The target is DELTA-sagatoxin-Srs1a-like, from Polypteridae.

Target sequence: MNLAFGASLQGTSAEQISKSIKTNRNVVIEISNNTTKFLTNPKYHCHSGYNNTPLQPTIEPKSREACSFSKTGDSACGSVGVMTYDICASPRQSGNMKLAIMFSVPYDYSLYENWFAVGFYDLSKGCDHHLYHEMYQQVKPEFKRAKATQGTLSHSANGLDIKATMSNAKQSIMQVELWESNVNYSSGYP

Starting minibinder: QKVKLPEKEMEKRLSDVHKRFKNGTASEEEVIQFFKDNAHNFDGNGDAMLEQFLYFAEQHKAEQ

Modelled complex:
């Protein structure tokens, strides 16, 4: 990584990816891994819609990657689901927890609005309908949930911090940052 | 062969069935039937849409 944290995958910005998606309900999820950990073993579950830009198999330390999800073609559905990455000290080891991200870009804004959630779970937690339902509907210590209009969402556990935003738009962009707690990133450490 | 409704028309019908369910002029059975009758518009997402609809509607009833 020759640049500041947050450089886009292959030079392509989340905004460029968003413009390339032709549906009127989609979300680009940009993950900035500002830690020394590897994000591996990606999984997702689409409650509605599908995975458009694939998840990268690994998000390396000090790197940024993006994926996207979209409504199914011209169908009356939104782009709603969850995704997870295992958090590992090295790419060849089993992790000790997983990063979970819930996104909801609904079809019918007269009834619903954009919601998102971020959190940490044990590796045993499945990336499935149950995880989606939990992160969309409930309040639990494993995650934080918010409306896209509520600004930055923050969650901390086990020496890691998540900070995330979601634009309040039909073609939405989520920015998710992972940080190590108690590390001074502004001190000039390489 | 069933024809998909335009998005604008489908949004209107979803809003209408929600209003009728909220005010008591449509039953849960009628809502379920609405999603079955329009399944071709959801391309396999029908159960997910119904679940989200019923969850939202229960939250709004609890707020009254």
């Amino acid at each position: 990584m020759n640049l500041a944290f947050g450089a886009s995958l292959q030079g392509t910005s989340a905004e460029q990816i968003s413009k390339s998606i032709k549906t009127n309900r989609n979300v680009v999820i940009e993950i900035s891994n500002n830690t020394t950990k590897f994000l591996t073993n990606p999984k997702y579950h689409c409650h509605s819609g599908y995975n458009n830009t694939p998840l990268q198999p690994t998000i390396e330390p000090k790197s940024r990657e993006a994926c996207s999800f979209s409504k199914t073609g011209d169908s009356a559905c939104g782009s709603v689901g969850v995704m997870t990455y295992d958090i590992c000290a090295s790419p060849r080891q089993s992790g000790n927890m997983k990063l979970a991200i819930m996104f909801s870009v609904p079809y019918d804004y007269s009834l619903y609005e954009n919601w998102f959630a971020v959190g940490f779970y044990d590796l045993s937690k499945g990336c499935d309908h149950h995880l989606y339902h939990e992160m969309y509907q409930q309040v639990k210590p494993e995650f934080k949930r918010a409306k896209a209009t509520q600004g930055t969402l923050s969650h901390s556990a086990n020496g890691l911090d998540i900070k995330a935003t979601m634009s309040n738009a039909k073609q939405s962009i989520m920015q998710v940052e992972l940080w190590e707690s108690n590390v001074n990133y502004s001190s000039g450490y390489p | 062969q069933k024809v998909k409704l335009p998005e604008k028309e489908m949004e209107k019908r979803l809003s209408d069935v929600h209003k009728r369910f909220k005010n008591g002029t449509a039953s849960e059975e009628e809502v379920i039937q609405f999603f079955k009758d329009n399944a071709h518009n959801f391309d396999g997402n029908g159960d997910a849409m119904l679940e989200q609809f019923l969850y939202f509607a229960e939250q709004h009833k609890a707020e009254q």

Every structure and binding effect here is computed, and none is measured in a laboratory.

## Round 1: a loop and helix 3

Q: Should Asp43 to Gln, Asn45 to Ile, Phe53 to Lys and Phe56 to Met go into the binder?

A: No; together they are predicted to undermine binding. In the parent, the best design so far, Asp43 touches target Ser75, Asn45 hydrogen-bonds to target Gly49 and Thr72, and the phenylalanines meet the target's Leu111–Tyr112 patch. Ile cannot make Asn's side-chain hydrogen bonds, but with no reliable model of the complex, the cause is open.

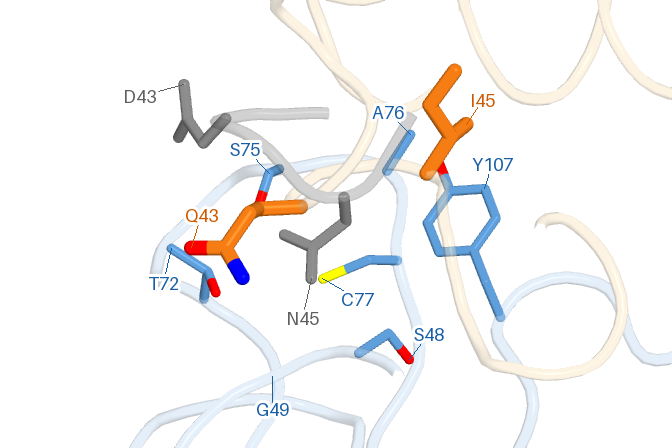
Asn45 to Ile and Asp43 to Gln, laid onto the parent's pose near target Gly49, Thr72 and Ser75, with old side chains gray, new ones orange and target residues blue. Here and below, any dashes link polar atoms that lie close in one sampled model; a bond that most other predictions lack is treated as absent in the text.

## Round 2: positions 11, 42 and 43

Q: How would binding shift with Glu11 to Met, Phe42 to Lys and Asp43 to Tyr?

A: It would likely weaken, and the variant's placement is uncertain. Met gives up Glu11's salt bridge to target Arg25, while Lys puts a charge where Phe42 rests on target Ala76. Either could matter, as could Tyr's bulk beside target Ser75.

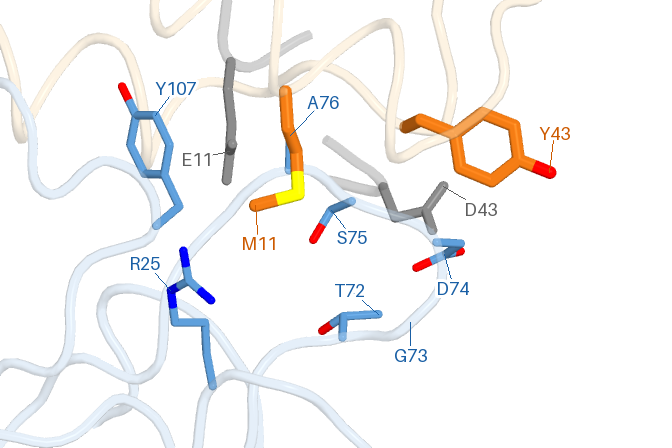
Glu11 to Met and Asp43 to Tyr, with target Arg25, Ser75 and Tyr107.

## Round 3: position 53

Q: Does Phe53 to Tyr hurt or help?

A: It is predicted to hurt, leaving no dependable pose. Phe53, in helix 3, has a backbone hydrogen bond with target Tyr112. Tyr adds only a hydroxyl, so this spot may have little tolerance for extra size or polarity.

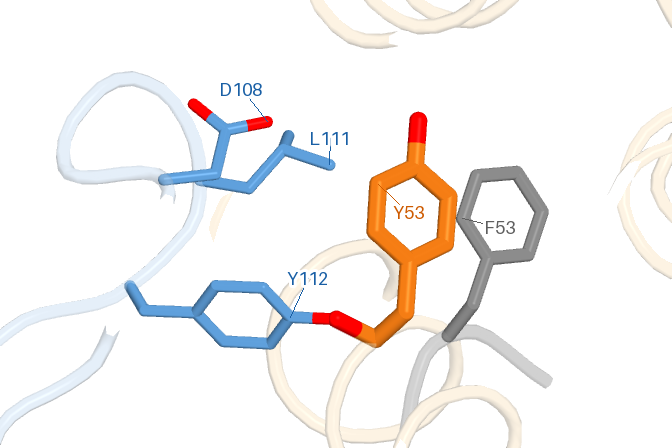
Phe53 to Tyr, with target Leu111 and Tyr112.

## Round 4: positions 48 and 53

Q: Does the variant with Ala48 to Lys and Phe53 to Leu lose affinity?

A: Yes, predicted affinity falls, and the docking is unclear. Little Ala48 sits against target His47, where Lys may crowd. Leu stays hydrophobic but lacks Phe53's ring, another possible cost.

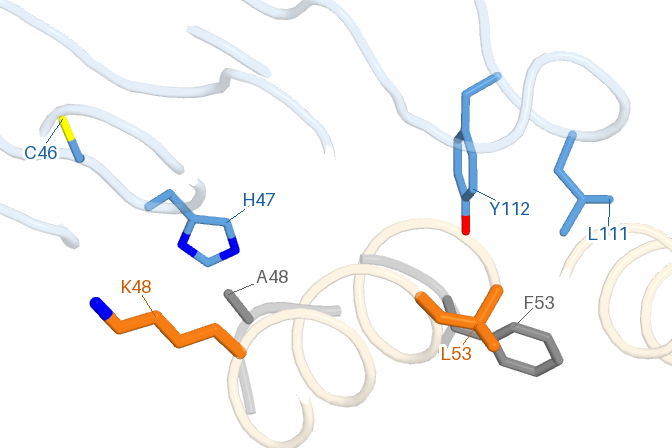
Phe53 to Leu and Ala48 to Lys, with target His47, Leu111 and Tyr112.

## Round 5: position 55

Q: If we introduce Tyr55 to Ser, should the binder improve?

A: No, expect no meaningful change. Helix 3 trades Tyr55's packing on target Tyr136 and Gln137 for a hydrogen bond to Gln137, suggesting the ring is dispensable. The starting design remains the parent.

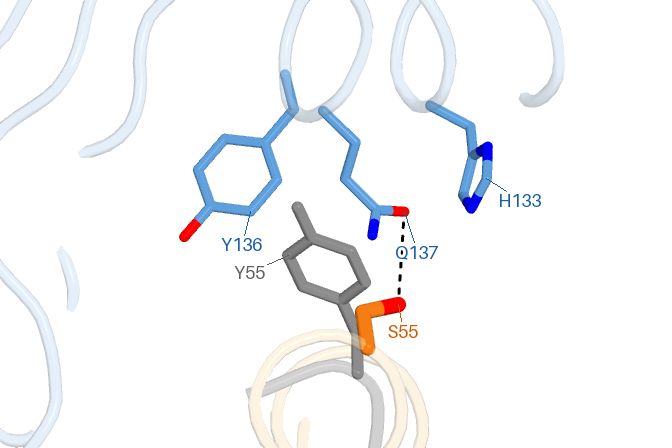
Tyr55 to Ser, with target Tyr136 and Gln137.

## Round 6: helices 1 and 3

Q: With His18 to Tyr, Lys19 to Gln, Met49 to Glu and Glu51 to Asp, would the binder hold on more firmly?

A: Yes, more firmly by prediction, and this becomes the parent. His18 touched only target Leu111, whereas the larger Tyr also reaches Asp108 and Tyr112. Gln19 gains contact with target Ser110. Glu49 still packs against target Cys77 and adds a hydrogen bond to the Gly78 backbone. Asp51 hydrogen-bonds to target His47 and His133, which Glu only grazed. Binder Asn45 loses its hydrogen bonds, but the broader interface seems to compensate; no single substitution can be credited.

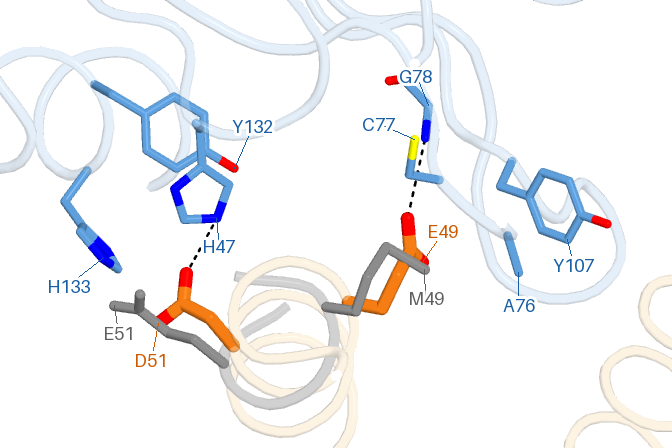
Met49 to Glu and Glu51 to Asp, with target His47, Cys77, Gly78 and His133.

## Round 7: position 8

Q: Should Lys8 to Glu be kept?

A: Yes; it is predicted to boost binding and joins the parent. Neither side chain steadily touches the target, though binder Lys4 and Glu7 adjust around target Asp74. Perhaps a more negative helix 1 suits the target's Arg25 and Lys71, but direct contacts do not explain the gain.

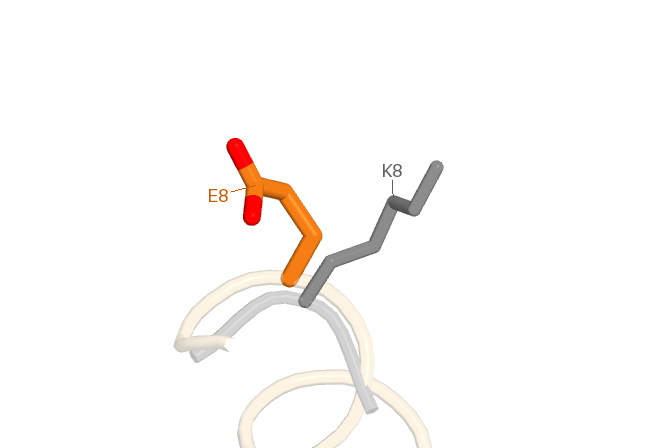
Lys8 to Glu, with no target residue close enough to draw.

## Round 8: positions 7, 42 and 48

Q: What would Glu7 to Leu, Phe42 to Gln and Ala48 to Ser do to binding?

A: It would likely weaken sharply, with no trustworthy pose. Leu cannot reproduce Glu7's salt bridge to target Lys71. The other two substitutions put polar groups where nonpolar side chains met target Ala76 and His47, possibly adding to the loss.

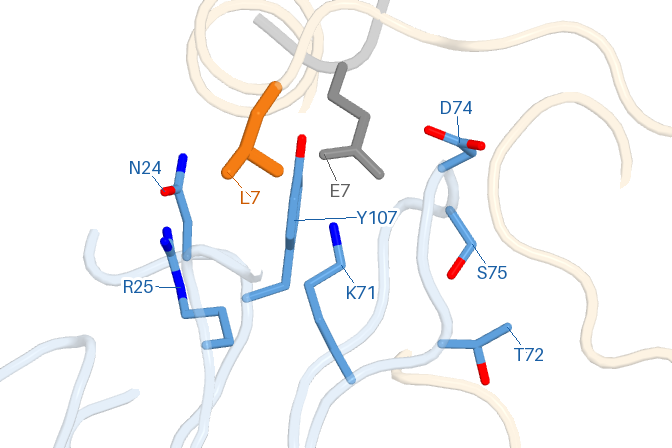
Glu7 to Leu, with target Lys71, Asp74 and Tyr107.

## Round 9: positions 7, 11 and 42

Q: Do Glu7 to Asp, Glu11 to Gln and Phe42 to Leu help or hurt?

A: They are predicted to hurt badly, and the binder's position is unresolved. Asp7 keeps its charge, but neutral Gln cannot form Glu11's salt bridges to target Arg25 and Lys170. That loss is a plausible cause, as is removing the ring beside target Ala76.

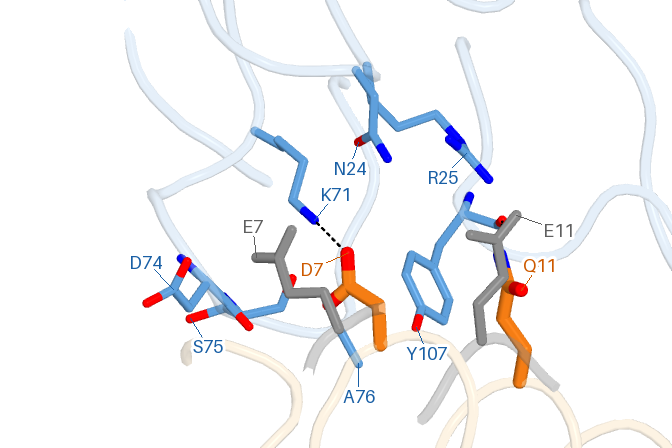
Glu7 to Asp and Glu11 to Gln, with target Arg25, Lys71 and Tyr107.

## Round 10: positions 11 and 52

Q: Is affinity lost with Glu11 to Ser and Gln52 to Ala?

A: Yes, a large loss is predicted, without a credible bound structure. Both side chains shrink, probably sacrificing Glu11's salt bridges and the packing of Glu11 and Gln52 against target Tyr107 and Tyr112, respectively.

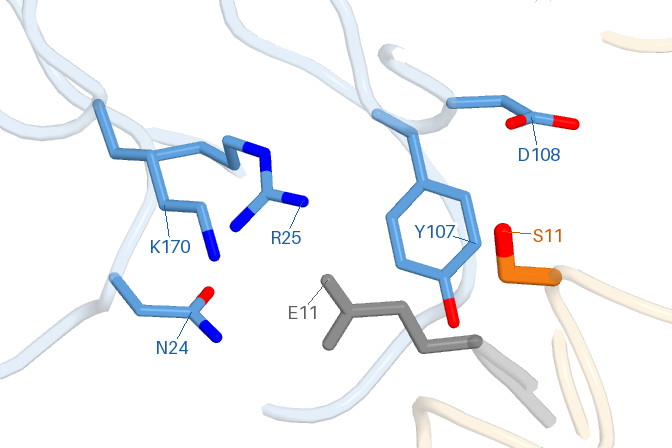
Glu11 to Ser, with target Arg25, Tyr107 and Lys170.

## Round 11: positions 7, 53 and 55

Q: Should we expect improvement from Glu7 to Asp, Phe53 to Gly and Tyr55 to Ser?

A: No, expect a steep decline, with the pose in doubt. Ser55 alone made little difference earlier and Asp7 remains acidic, so suspicion falls on Gly53. It removes the ring now lying against target Leu111 and may loosen helix 3.

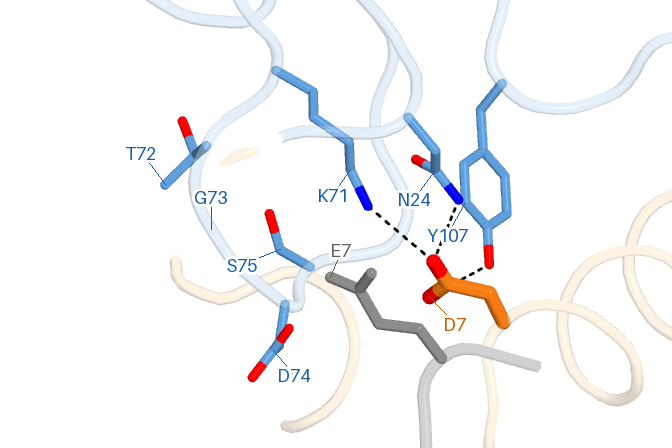
Glu7 to Asp, with target Lys71, Asp74 and Tyr107.

## Round 12: positions 22 and 51

Q: Would Lys22 to Glu and Asp51 to Ser give a firmer hold?

A: No, the predicted hold is far weaker. Glu22 still touches target Leu111 but cannot donate Lys's hydrogen bond to the target's Ser110 backbone. Ser51 loses Asp's hydrogen bond and packing with target His47 and only brushes His133. Loosening both helices at once may explain the drop.

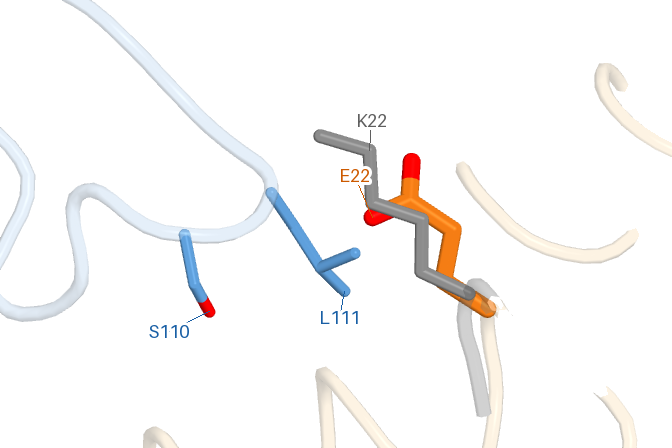
Lys22 to Glu, with target Ser110 and Leu111.

## Round 13: positions 54 and 56

Q: Should Leu54 to Lys and Phe56 to Tyr go forward?

A: Yes; predicted binding improves, making this the parent. Tyr56 lies against target Leu111 and Tyr112 just as Phe did, and position 54 has no steady target contact before or after. The contacts leave this gain unexplained.

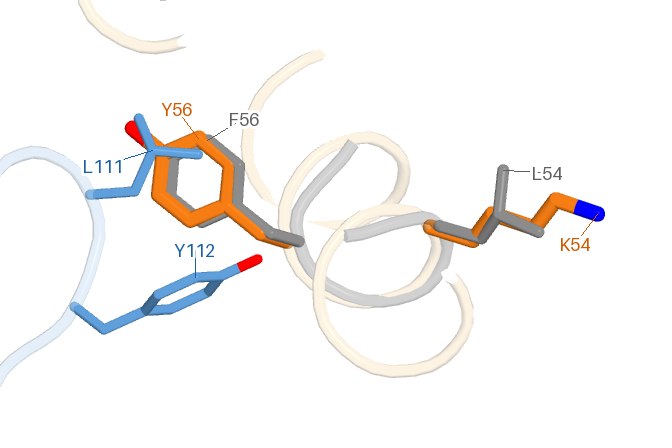
Phe56 to Tyr and Leu54 to Lys, with target Leu111 and Tyr112.

## Round 14: positions 7, 47 and 60

Q: How would binding respond to Glu7 to Asp, Asp47 to Glu and His60 to Phe?

A: It would probably strengthen, and all three enter the parent. The shorter Asp7 keeps the salt bridge to target Lys71, escapes the like charge of target Asp74, and adds packing and a hydrogen bond with target Tyr107. Binder Asp51 loses its hydrogen bond to target His47. Glu47 and Phe60, like their predecessors, make no steady target contact but could help indirectly. The result suggests that Asp7's companions caused the losses in rounds 9 and 11.

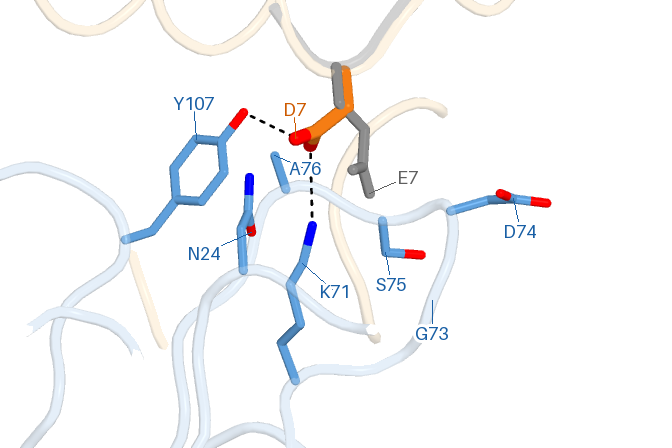
Glu7 to Asp, with target Lys71, Asp74 and Tyr107.

## Round 15: positions 36, 49 and 51

Q: Do Lys36 to Leu, Glu49 to Tyr and Asp51 to Glu hurt or help?

A: They hurt greatly in the prediction. Tyr49 hydrogen-bonds to the target's Ala76 backbone and presses on target Asp108 and Tyr112, which Glu only skimmed. Yet binder Tyr18 loses Tyr112, Glu51 lets go of target His47, and binder Asp7 nears the negative target Asp74. The new ring may displace better contacts, though position 36, out of contact throughout, could also matter.

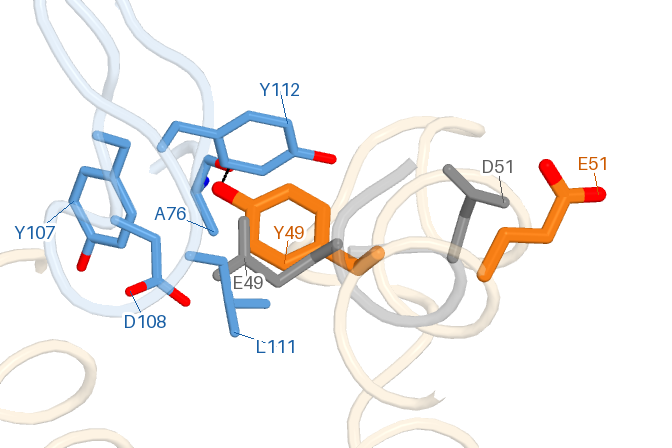
Glu49 to Tyr and Asp51 to Glu, with the old binder laid onto the new pose near target Ala76, Asp108 and Tyr112.

## Round 16: positions 7, 11 and 42

Q: Does the variant with Asp7 to Gly, Glu11 to Tyr and Phe42 to Ile lose affinity?

A: Yes, predicted affinity drops steeply. The salt bridges to target Lys71 and Arg25 both vanish, although Tyr11 still rests on target Tyr107. Ile42 hardly reaches target Ala76, and binder Asn41 loses its backbone hydrogen bond there. Packing on Tyr107 seems a poor replacement for these anchors.

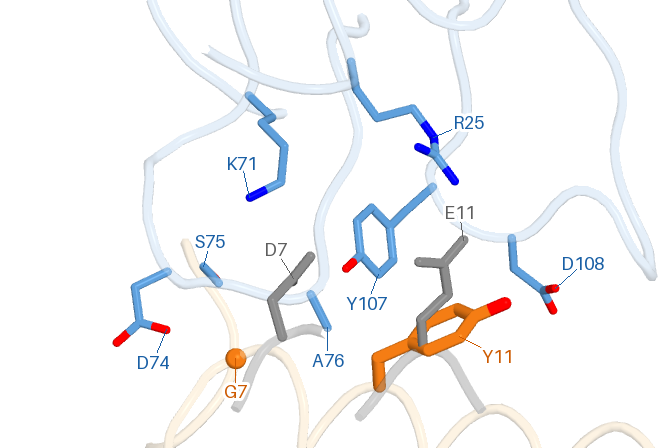
Glu11 to Tyr and Asp7 to Gly, with target Arg25, Lys71 and Tyr107.

## What this target wants

The best design carries the substitutions from rounds 6, 7, 13 and 14. It is predicted to bind far better than the start, with a confidently modelled interface.

Final sequence: QKVKLPDEEMEKRLSDVYQRFKNGTASEEEVIQFFKDNAHNFDGNGEAELDQFKYYAEQFKAEQ

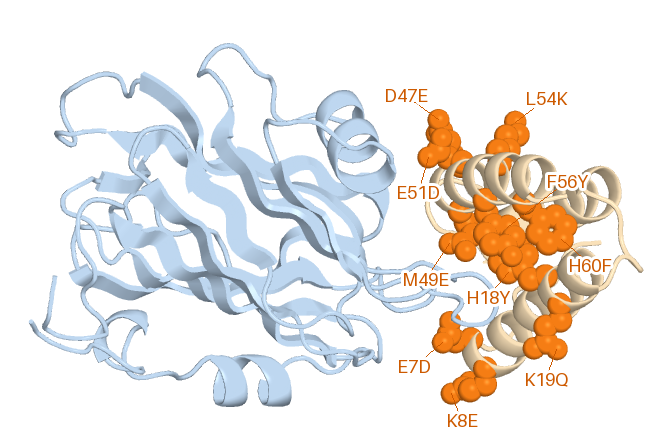
The final complex, with the target pale blue, the binder pale orange and side chains that differ from the start as orange spheres.

The predictions favor acids at binder positions 7 and 11, paired with target Lys71 and Arg25 and lying against Tyr107, plus Glu8 nearby. They favor aromatic binder residues around target Leu111 and Tyr112: Tyr18, Phe53 and Tyr56, flanked by polar Lys22 and Gln52. The binder's Asn41 backbone and Phe42 ring hold target Ala76, while small Ala48 and short, acidic Asp51 meet target His47. Binder position 55 appears more forgiving.

The predictions argue against removing either acid from helix 1, replacing Phe42 or Phe53, or giving up the contacts of Lys22 and Asp51. Most of those warnings come from combined substitutions; only Phe53 to Tyr shows a predicted loss on its own.